The target is the bacterial RNA polymerase sigma-24 subunit RpoE, of the ECF subfamily.

Target sequence: MSENEKTVDQEIIRFYKVGDQERALKLFTNQYQTKLYSLAYRMLGNHDDAMDALQEILLQVHRSLRNFKGQSSLYTWVYRLSSNVCFNFRKKRSRTSNQIEWEESLQAVMLPIERPNEDPDKMCESKYNQFLVQQAILKLPETQRALLILHDLEGIPVPEVASILNINTNAAKSRIHRGRAALRNIISKGFVVKGMEGVGVFSAEDSNKIM

Starting minibinder sequence: SARRRRFAKLSPREKREELEELFLRFFLMSNGWNSQFGIASGNGNIDEMRQLSEIFREAQEDFLDELRDLLEA

Here is the predicted structure of the unmutated complex.
Amino acid sequence: MSENEKTVDQEIIRFYKVGDQERALKLFTNQYQTKLYSLAYRMLGNHDDAMDALQEILLQVHRSLRNFKGQSSLYTWVYRLSSNVCFNFRKKRSRTSNQIEWEESLQAVMLPIERPNEDPDKMCESKYNQFLVQQAILKLPETQRALLILHDLEGIPVPEVASILNINTNAAKSRIHRGRAALRNIISKGFVVKGMEGVGVFSAEDSNKIM
Amino acid sequence: SARRRRFAKLSPREKREELEELFLRFFLMSNGWNSQFGIASGNGNIDEMRQLSEIFREAQEDFLDELRDLLEA
């Protein structure tokens, strides 16, 4: 996390503390929305669920940020909250009058998110490879999936991922290792690709992708 | 180095497993990088695109160094 990103995090917290929720939320969505959508999409596997999770994440940030005590960085706290939303994902939620008003305010600060092309027949080669990895990752148990997404795909260092998921570093390392082994098995059983049979190109949906 | 010495102690099967994991790690990193670069490009964020390109080049160097250590052990 860069020094500029830490500075924006401090501004988000400051605006929230002085009661300027709109400015705080605007800064928050600018800083985090695209990253959190990406996390939710990789965890849940489709745009509609990712958008529902993102809205829930933003609602929970609104409800909980006033209680943020700085025992971790804002970055770690946000990603922990977001991972938990994905783990306990619900398609519908009970609402109060404050939450209804908040959802309208959310629409005013949310950035547009375009629906990605999800049809593999219409993907260019680079997008198709991303789709294949995504399909394989969705077959993993949720904890292993989150670890691989945060560490191997997003590049977050293992100690920080361990903090985000509230597990010790050695447990994170062990589970990442097992997650990679499980992913290798999924890839190997899906396809035989010349020269890449253990880690090569694969499709969870279609065996005719084998050369 | 210490990594090359560790690799030298591996059986042929263990070396094959290390090779498979090395390629998998790089493949996963490349997939995540492509996604991040696509977002930065769509936003017109030239500084982030430059930073991501440097990260990828360093990851390629690390991959090639580890591959070399494994093959030469």

All structures and binding changes described here are computed predictions, and none has been measured.

## Design 1: M29->R

Binder residue M29, in helix 2, only grazes target D152. Incorporating M29->R is predicted to boost affinity greatly, and this design becomes the template, the best design so far and the one to which further mutations are applied.

R29 lies against target E154 and G155, and its backbone hydrogen bonds to that of D152. The binder shifts, and its Q36 loses a hydrogen bond to the target L153 backbone. A long, positively charged side chain probably suits this acidic patch.

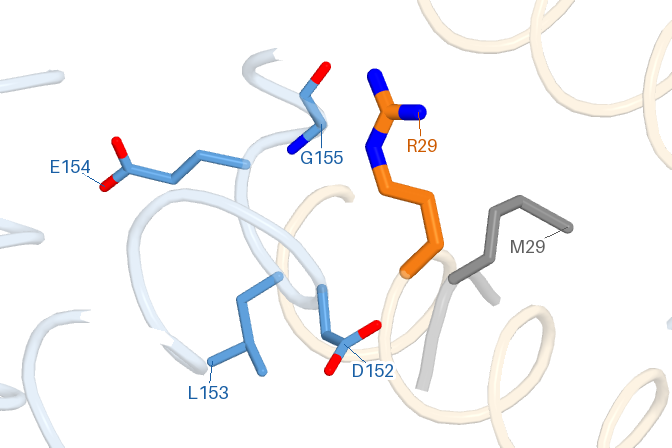
M29->R beside target D152, L153, E154 and G155, with the old side chain in gray, the new one in orange and target residues in blue. These views use one predicted model apiece and draw its polar contacts as dashes; only those that persist from model to model count as bonds in the text.

## Design 2: L28->F

The neighboring binder residue, L28, rests against target D152, L153 and L183. Predicted binding after L28->F is much weaker, and the template keeps its leucine. The variant cannot be placed reliably on the target, so its contacts are unknown. The rigid aromatic ring may fit poorly in a space that accommodates leucine.

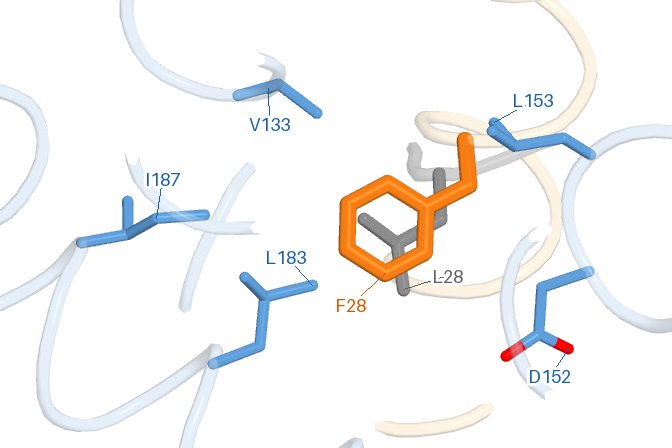
L28->F with target V133, D152, L153, L183 and I187.

## Design 3: F27->Q

F27, also in binder helix 2, makes hydrophobic contact with target V133 and M196. The F27->Q variant is expected to bind far less avidly than the template and is set aside. No dependable model of the complex emerges. Glutamine is smaller and polar, and presumably cannot cover this nonpolar surface as the ring does.

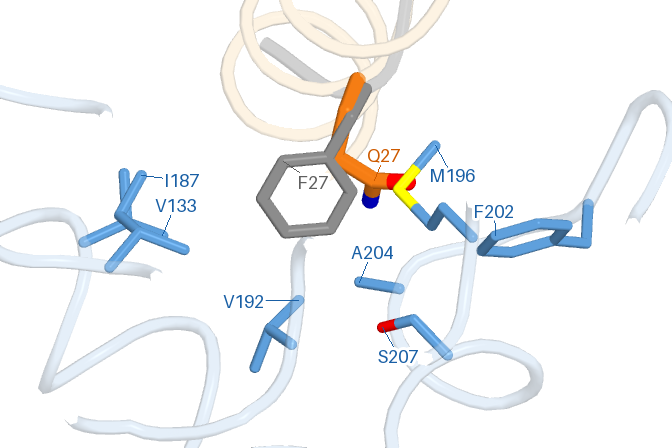
F27->Q superimposed on the template's pose, near target V133, I187, V192, M196 and F202.

## Design 4: R29->H

The template's R29 contacts target E154 and G155 and shares a backbone hydrogen bond with D152. Incorporating R29->H is predicted to reduce affinity sharply, so arginine stays.

H29 keeps the backbone bond but not the packing against E154 and G155. Binder F23 and F27 also lose contact with target V199 and M196, respectively. The backbone bond alone thus seems insufficient, and the shorter, mostly neutral histidine probably lacks the reach and charge that this patch favors.

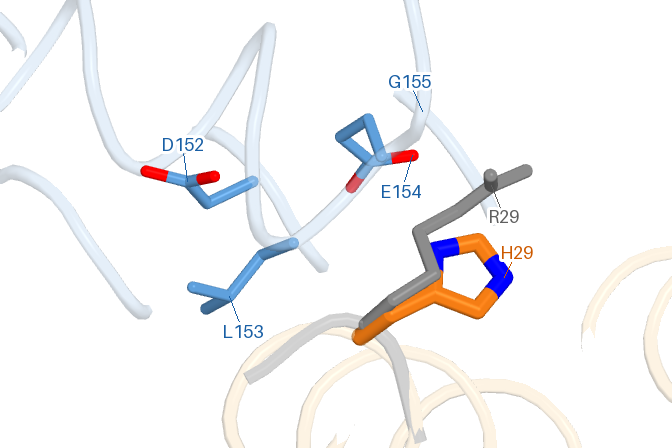
R29->H with target D152, L153, E154 and G155.

## Design 5: R29->T

Threonine replaces the same binder arginine, which lies along target D152, E154 and G155. Modelled binding after R29->T is much weaker, and the template is unchanged. The binder's position on the target becomes uncertain. Threonine is short, uncharged and unfavorable in helices, and any of these traits could contribute. Methionine also fares far worse than arginine, which suggests that length alone is not enough.

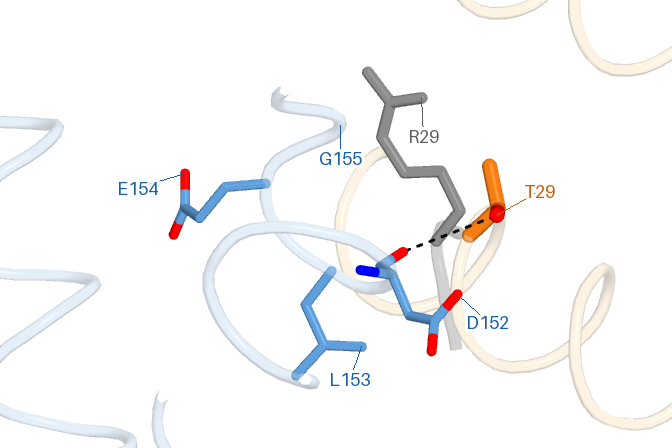
R29->T shown against target residues D152 through G155.

## Design 6: Q36->E + E48->M

In the template, Q36 of helix 2 hydrogen bonds to target E154, while E48 of helix 3 touches target T34 and forms a salt bridge with K35. The Q36->E + E48->M variant is predicted to bind far less avidly than the template, and neither mutation is kept.

The prediction yields no trustworthy binding geometry. E36 may be repelled by target E154, and M48 cannot form the salt bridge, but this design does not separate the two effects.

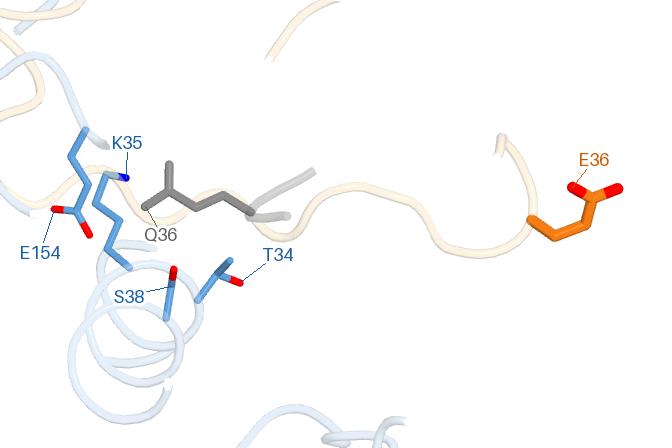
Q36->E overlaid on the template's pose, with target T34, K35, S38 and E154.

## Design 7: Q51->E

Q51, in binder helix 3, lies against target E5. Incorporating Q51->E is expected to reduce affinity, and glutamine is retained. E51 places a negative charge near that of E5, and the contacts of binder F23 and F27 with target V199 and M196 disappear. Because glutamine and glutamate are nearly the same shape, charge repulsion is the likeliest cause.

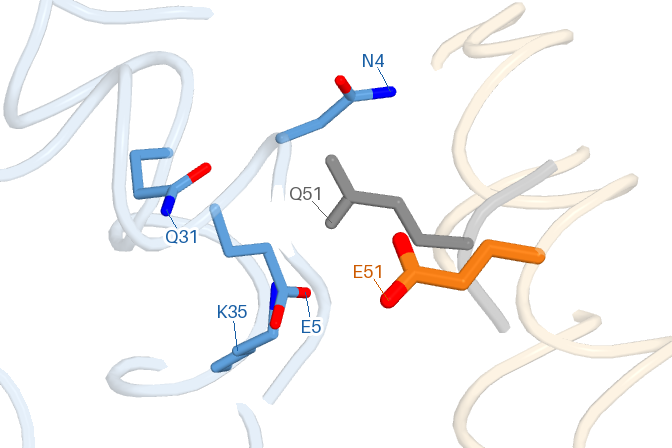
Q51->E with target N4, E5, Q31 and K35.

## Design 8: N31->Q

N31, in binder helix 2, hydrogen bonds to target R42 through both backbone and side chain, and also touches V133. Computed binding after N31->Q is weaker, so the mutation is dropped.

The glutamine gives up these contacts and leans on target N129. The binder shifts, bringing its L28 against target V133. The extra methylene group may carry the amide past the position where it can engage R42.

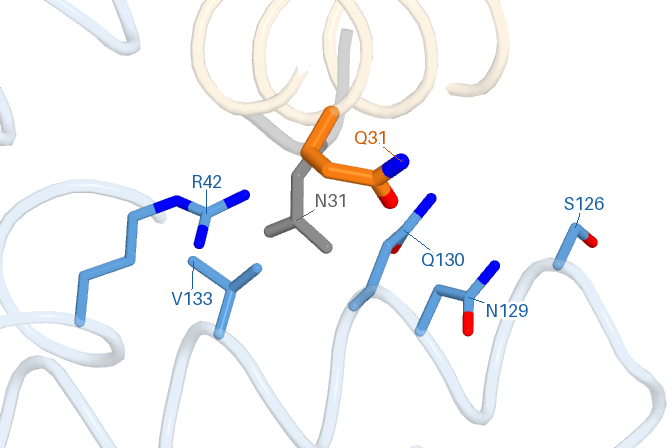
N31->Q among target R42, S126, N129, Q130 and V133.

## Design 9: R25->D

R25, in binder helix 2, lies against target R180 although both are positively charged. The R25->D variant is predicted to bind less avidly than the template and is not carried forward.

D25 forms a salt bridge with R180 but also sits near the negative target D152. The binder moves, losing the backbone bond between its R29 and D152 as well as the contacts of F23 and F27 with target V199 and M196. Reversing the charge appears to trade one repulsion for another while disturbing useful contacts.

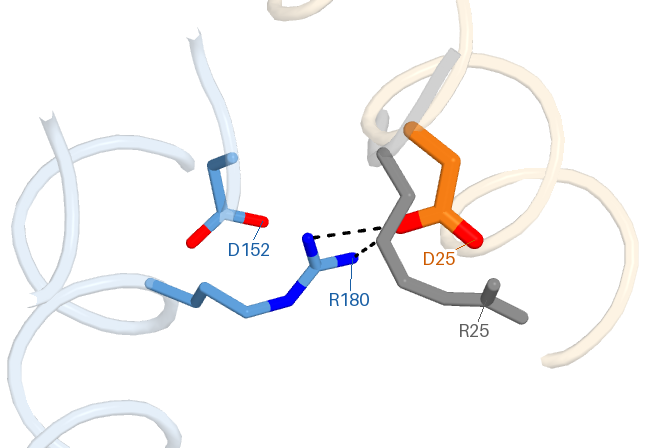
R25->D with target D152 and R180.

## Design 10: N31->V + E48->Q

Binder N31 engages target R42 and V133, and binder E48 touches target T34 and pairs with K35. Incorporating N31->V + E48->Q is predicted to leave affinity about the same, and the template stands.

V31 exchanges the R42 hydrogen bonds for packing against target Q130 and V133. Q48 loses the salt bridge, stays on T34 and hydrogen bonds to the backbone of target Q31. Elsewhere, binder Q36 meets target S38, and binder D47 hydrogen bonds to target N30. Gains and losses may balance, either at each position or between the two.

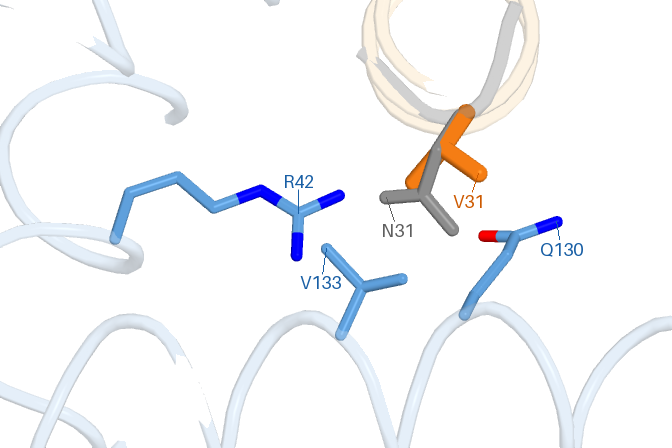
N31->V beside target R42, Q130 and V133.

## Design 11: L24->F

L24, in binder helix 2, sits against target R180 and R184. Predicted binding after L24->F is much stronger, and this design becomes the template, with R29 retained.

F24 keeps both arginine contacts and extends to target L183, I187 and F202. Binder N31 gains a hydrogen bond to the target N129 backbone, while binder F23 leaves target V199. The larger ring probably fills a hydrophobic site, bordered by the arginines' aliphatic stems, that leucine only partly occupies.

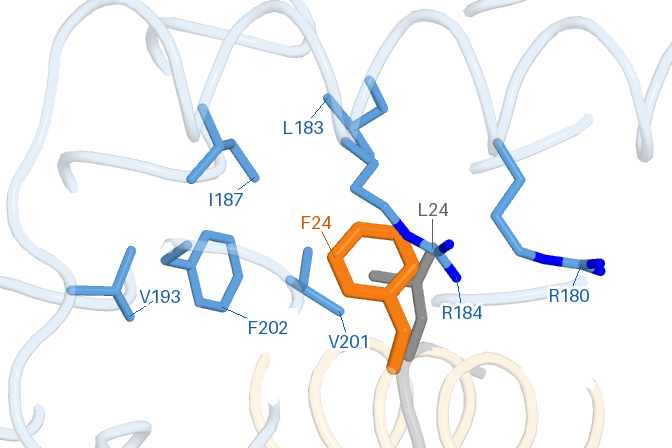
L24->F with target R180, L183, R184, I187 and F202.

## Design 12: N43->V + E48->Y

In the new template, N43 of helix 2 hydrogen bonds to target T34 and touches L111. Binder E48 also rests on and hydrogen bonds to T34, and forms a salt bridge with target K35. The N43->V + E48->Y variant is expected to bind about as well as the template, which remains in place.

V43 makes only marginal contact with T34, Y48 lies across T34 and K35, and binder N31 loses contact with target Q130. Either the tyrosine packing offsets the lost polar bonds, or those bonds contribute little.

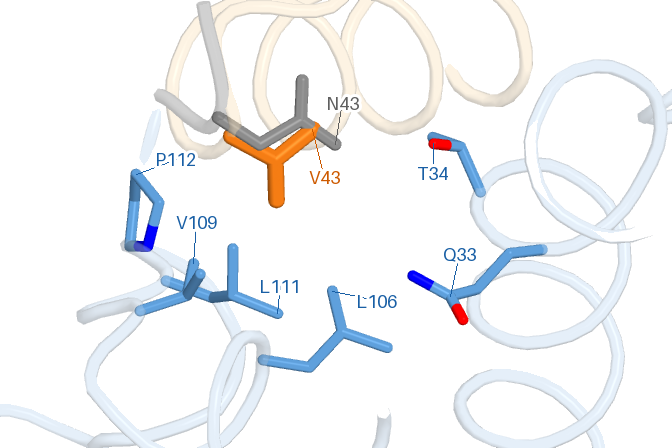
N43->V near target Q33, T34, L106, V109, L111 and P112.

## Design 13: S35->F + I55->D

S35, in binder helix 2, only brushes target R42 and Q130, and I55, in helix 3, has no consistent contact with the target. Incorporating S35->F + I55->D is predicted to boost affinity, and both mutations enter the template.

F35 settles against target S38, Y41 and R42, while D55 lies near the like-charged target E5. Binder Q51 gains a hydrogen bond to target S2, and binder N31 loses its contacts with target N129 and Q130. The new aromatic packing is a plausible contributor, but neither mutation is tested alone, so the gain belongs to the pair.

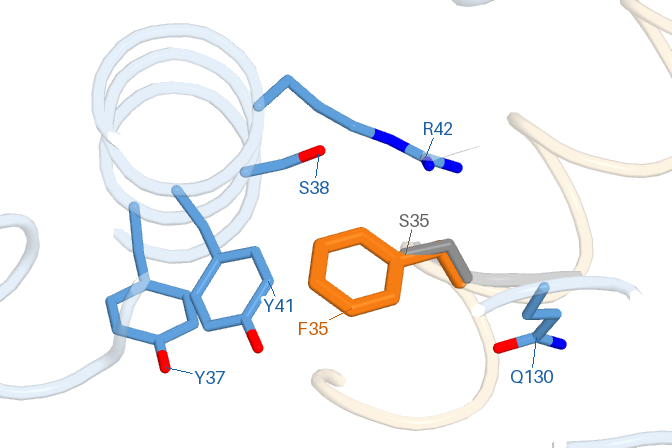
S35->F with target Y37, S38, Y41, R42 and Q130.

## Design 14: L28->F

In the template that now carries F24, F35 and D55, L28 still contacts target D152, L153 and L183. Modelled binding after L28->F is much weaker, as in design 2, and leucine stays.

Here the ring can be placed, and it adds target V133 and I187 to the leucine's contacts. Binder N31 regains target Q130, but binder F24 and I39 lose target R180 and S38, respectively. The extra bulk may displace other parts of helix 2, so a residue can touch more of the target while the interface as a whole suffers.

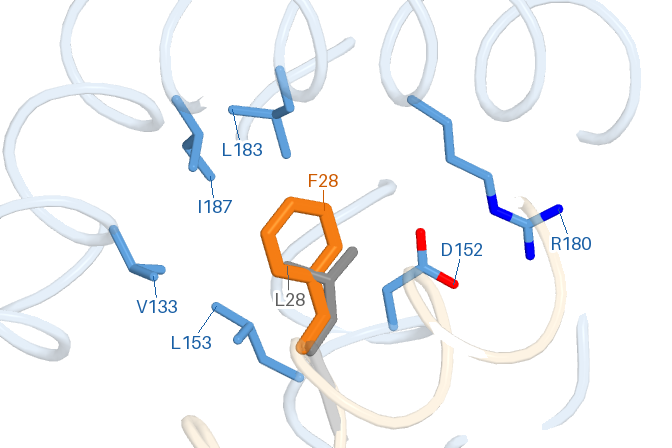
L28->F among target V133, D152, L153, R180, L183 and I187.

## Design 15: E48->L

Binder E48 now touches and hydrogen bonds to target T34, without the earlier salt bridge. The E48->L variant is predicted to bind about as well as the template and is not adopted.

L48 keeps the packing but not the hydrogen bond. Binder N31, F35 and Q36 gain contacts with target Q130, P116 and E154, respectively, while binder I39 and Q51 lose target S38 and S2. Position 48 appears tolerant, which suggests, without isolating it, that Q36->E is the more damaging mutation in design 6.

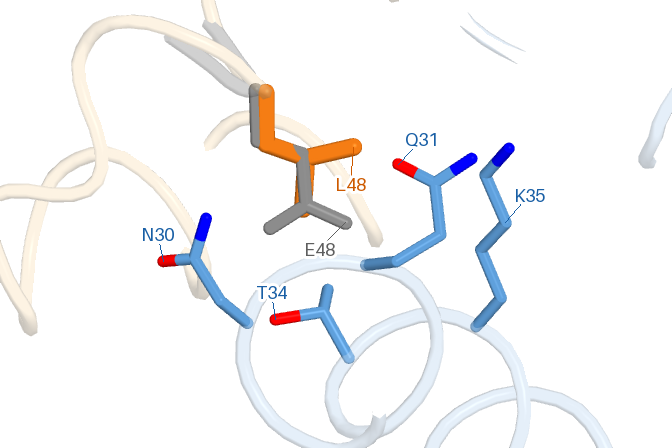
E48->L with target N30, Q31, T34 and K35.

## Design 16: F24->N

The template's F24 lies against target R180, L183, R184 and I187. Incorporating F24->N is predicted to reduce affinity greatly, and phenylalanine is retained. No reliable bound arrangement is found. Small, polar asparagine probably leaves the site unfilled, in keeping with the advantage of phenylalanine over leucine.

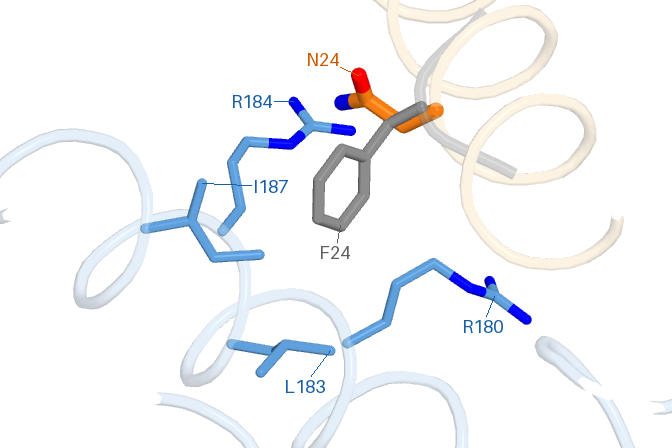
F24->N superimposed on the template's pose, with target R180, L183, R184 and I187.

## What the predictions favor

Design 13 is the best overall, carrying L24->F + M29->R + S35->F + I55->D. Its interface is modelled with confidence, and its predicted binding is far stronger than that of the starting design.

Final sequence: SARRRRFAKLSPREKREELEELFFRFFLRSNGWNFQFGIASGNGNIDEMRQLSEDFREAQEDFLDELRDLLEA

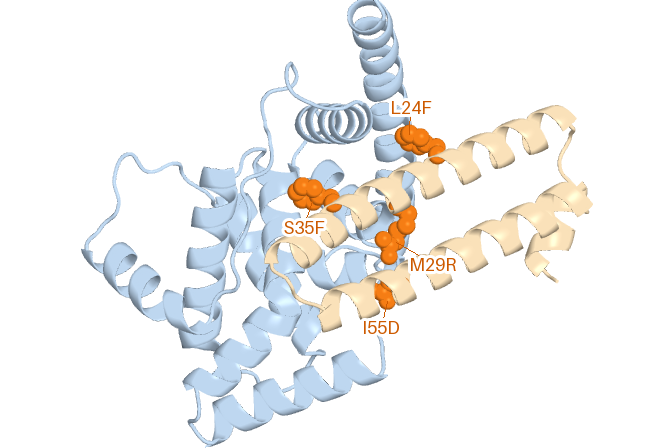
The final complex, with the target in pale blue, the binder in pale orange and the side chains that differ from the start as orange spheres.

The predictions favor an interface carried by binder helix 2. Position 24 does best with a large hydrophobic ring against target R180, L183, R184 and I187, and position 27 with phenylalanine against target V133 and, in the final complex, F191. Position 28 prefers leucine against target D152, L153 and L183, and position 29 prefers arginine along the target's acidic D152 to G155 stretch. Phenylalanine at 35, against target S38, Y41 and R42, is favored in combination with D55. Asparagine suits position 31, facing target R42, although valine is tolerated alongside E48->Q. Position 48 in helix 3 accepts varied side chains.

The predictions disfavor polar replacements at binder positions 24 and 27, an aromatic ring at 28, shorter neutral residues at 29 and glutamine at 31. They also disfavor acidic residues at 25, 51 and possibly 36, which lie near target D152, E5 and E154, respectively. Like charges are not always prohibitive, however, since the best design keeps R25 beside target R180 and D55 near target E5.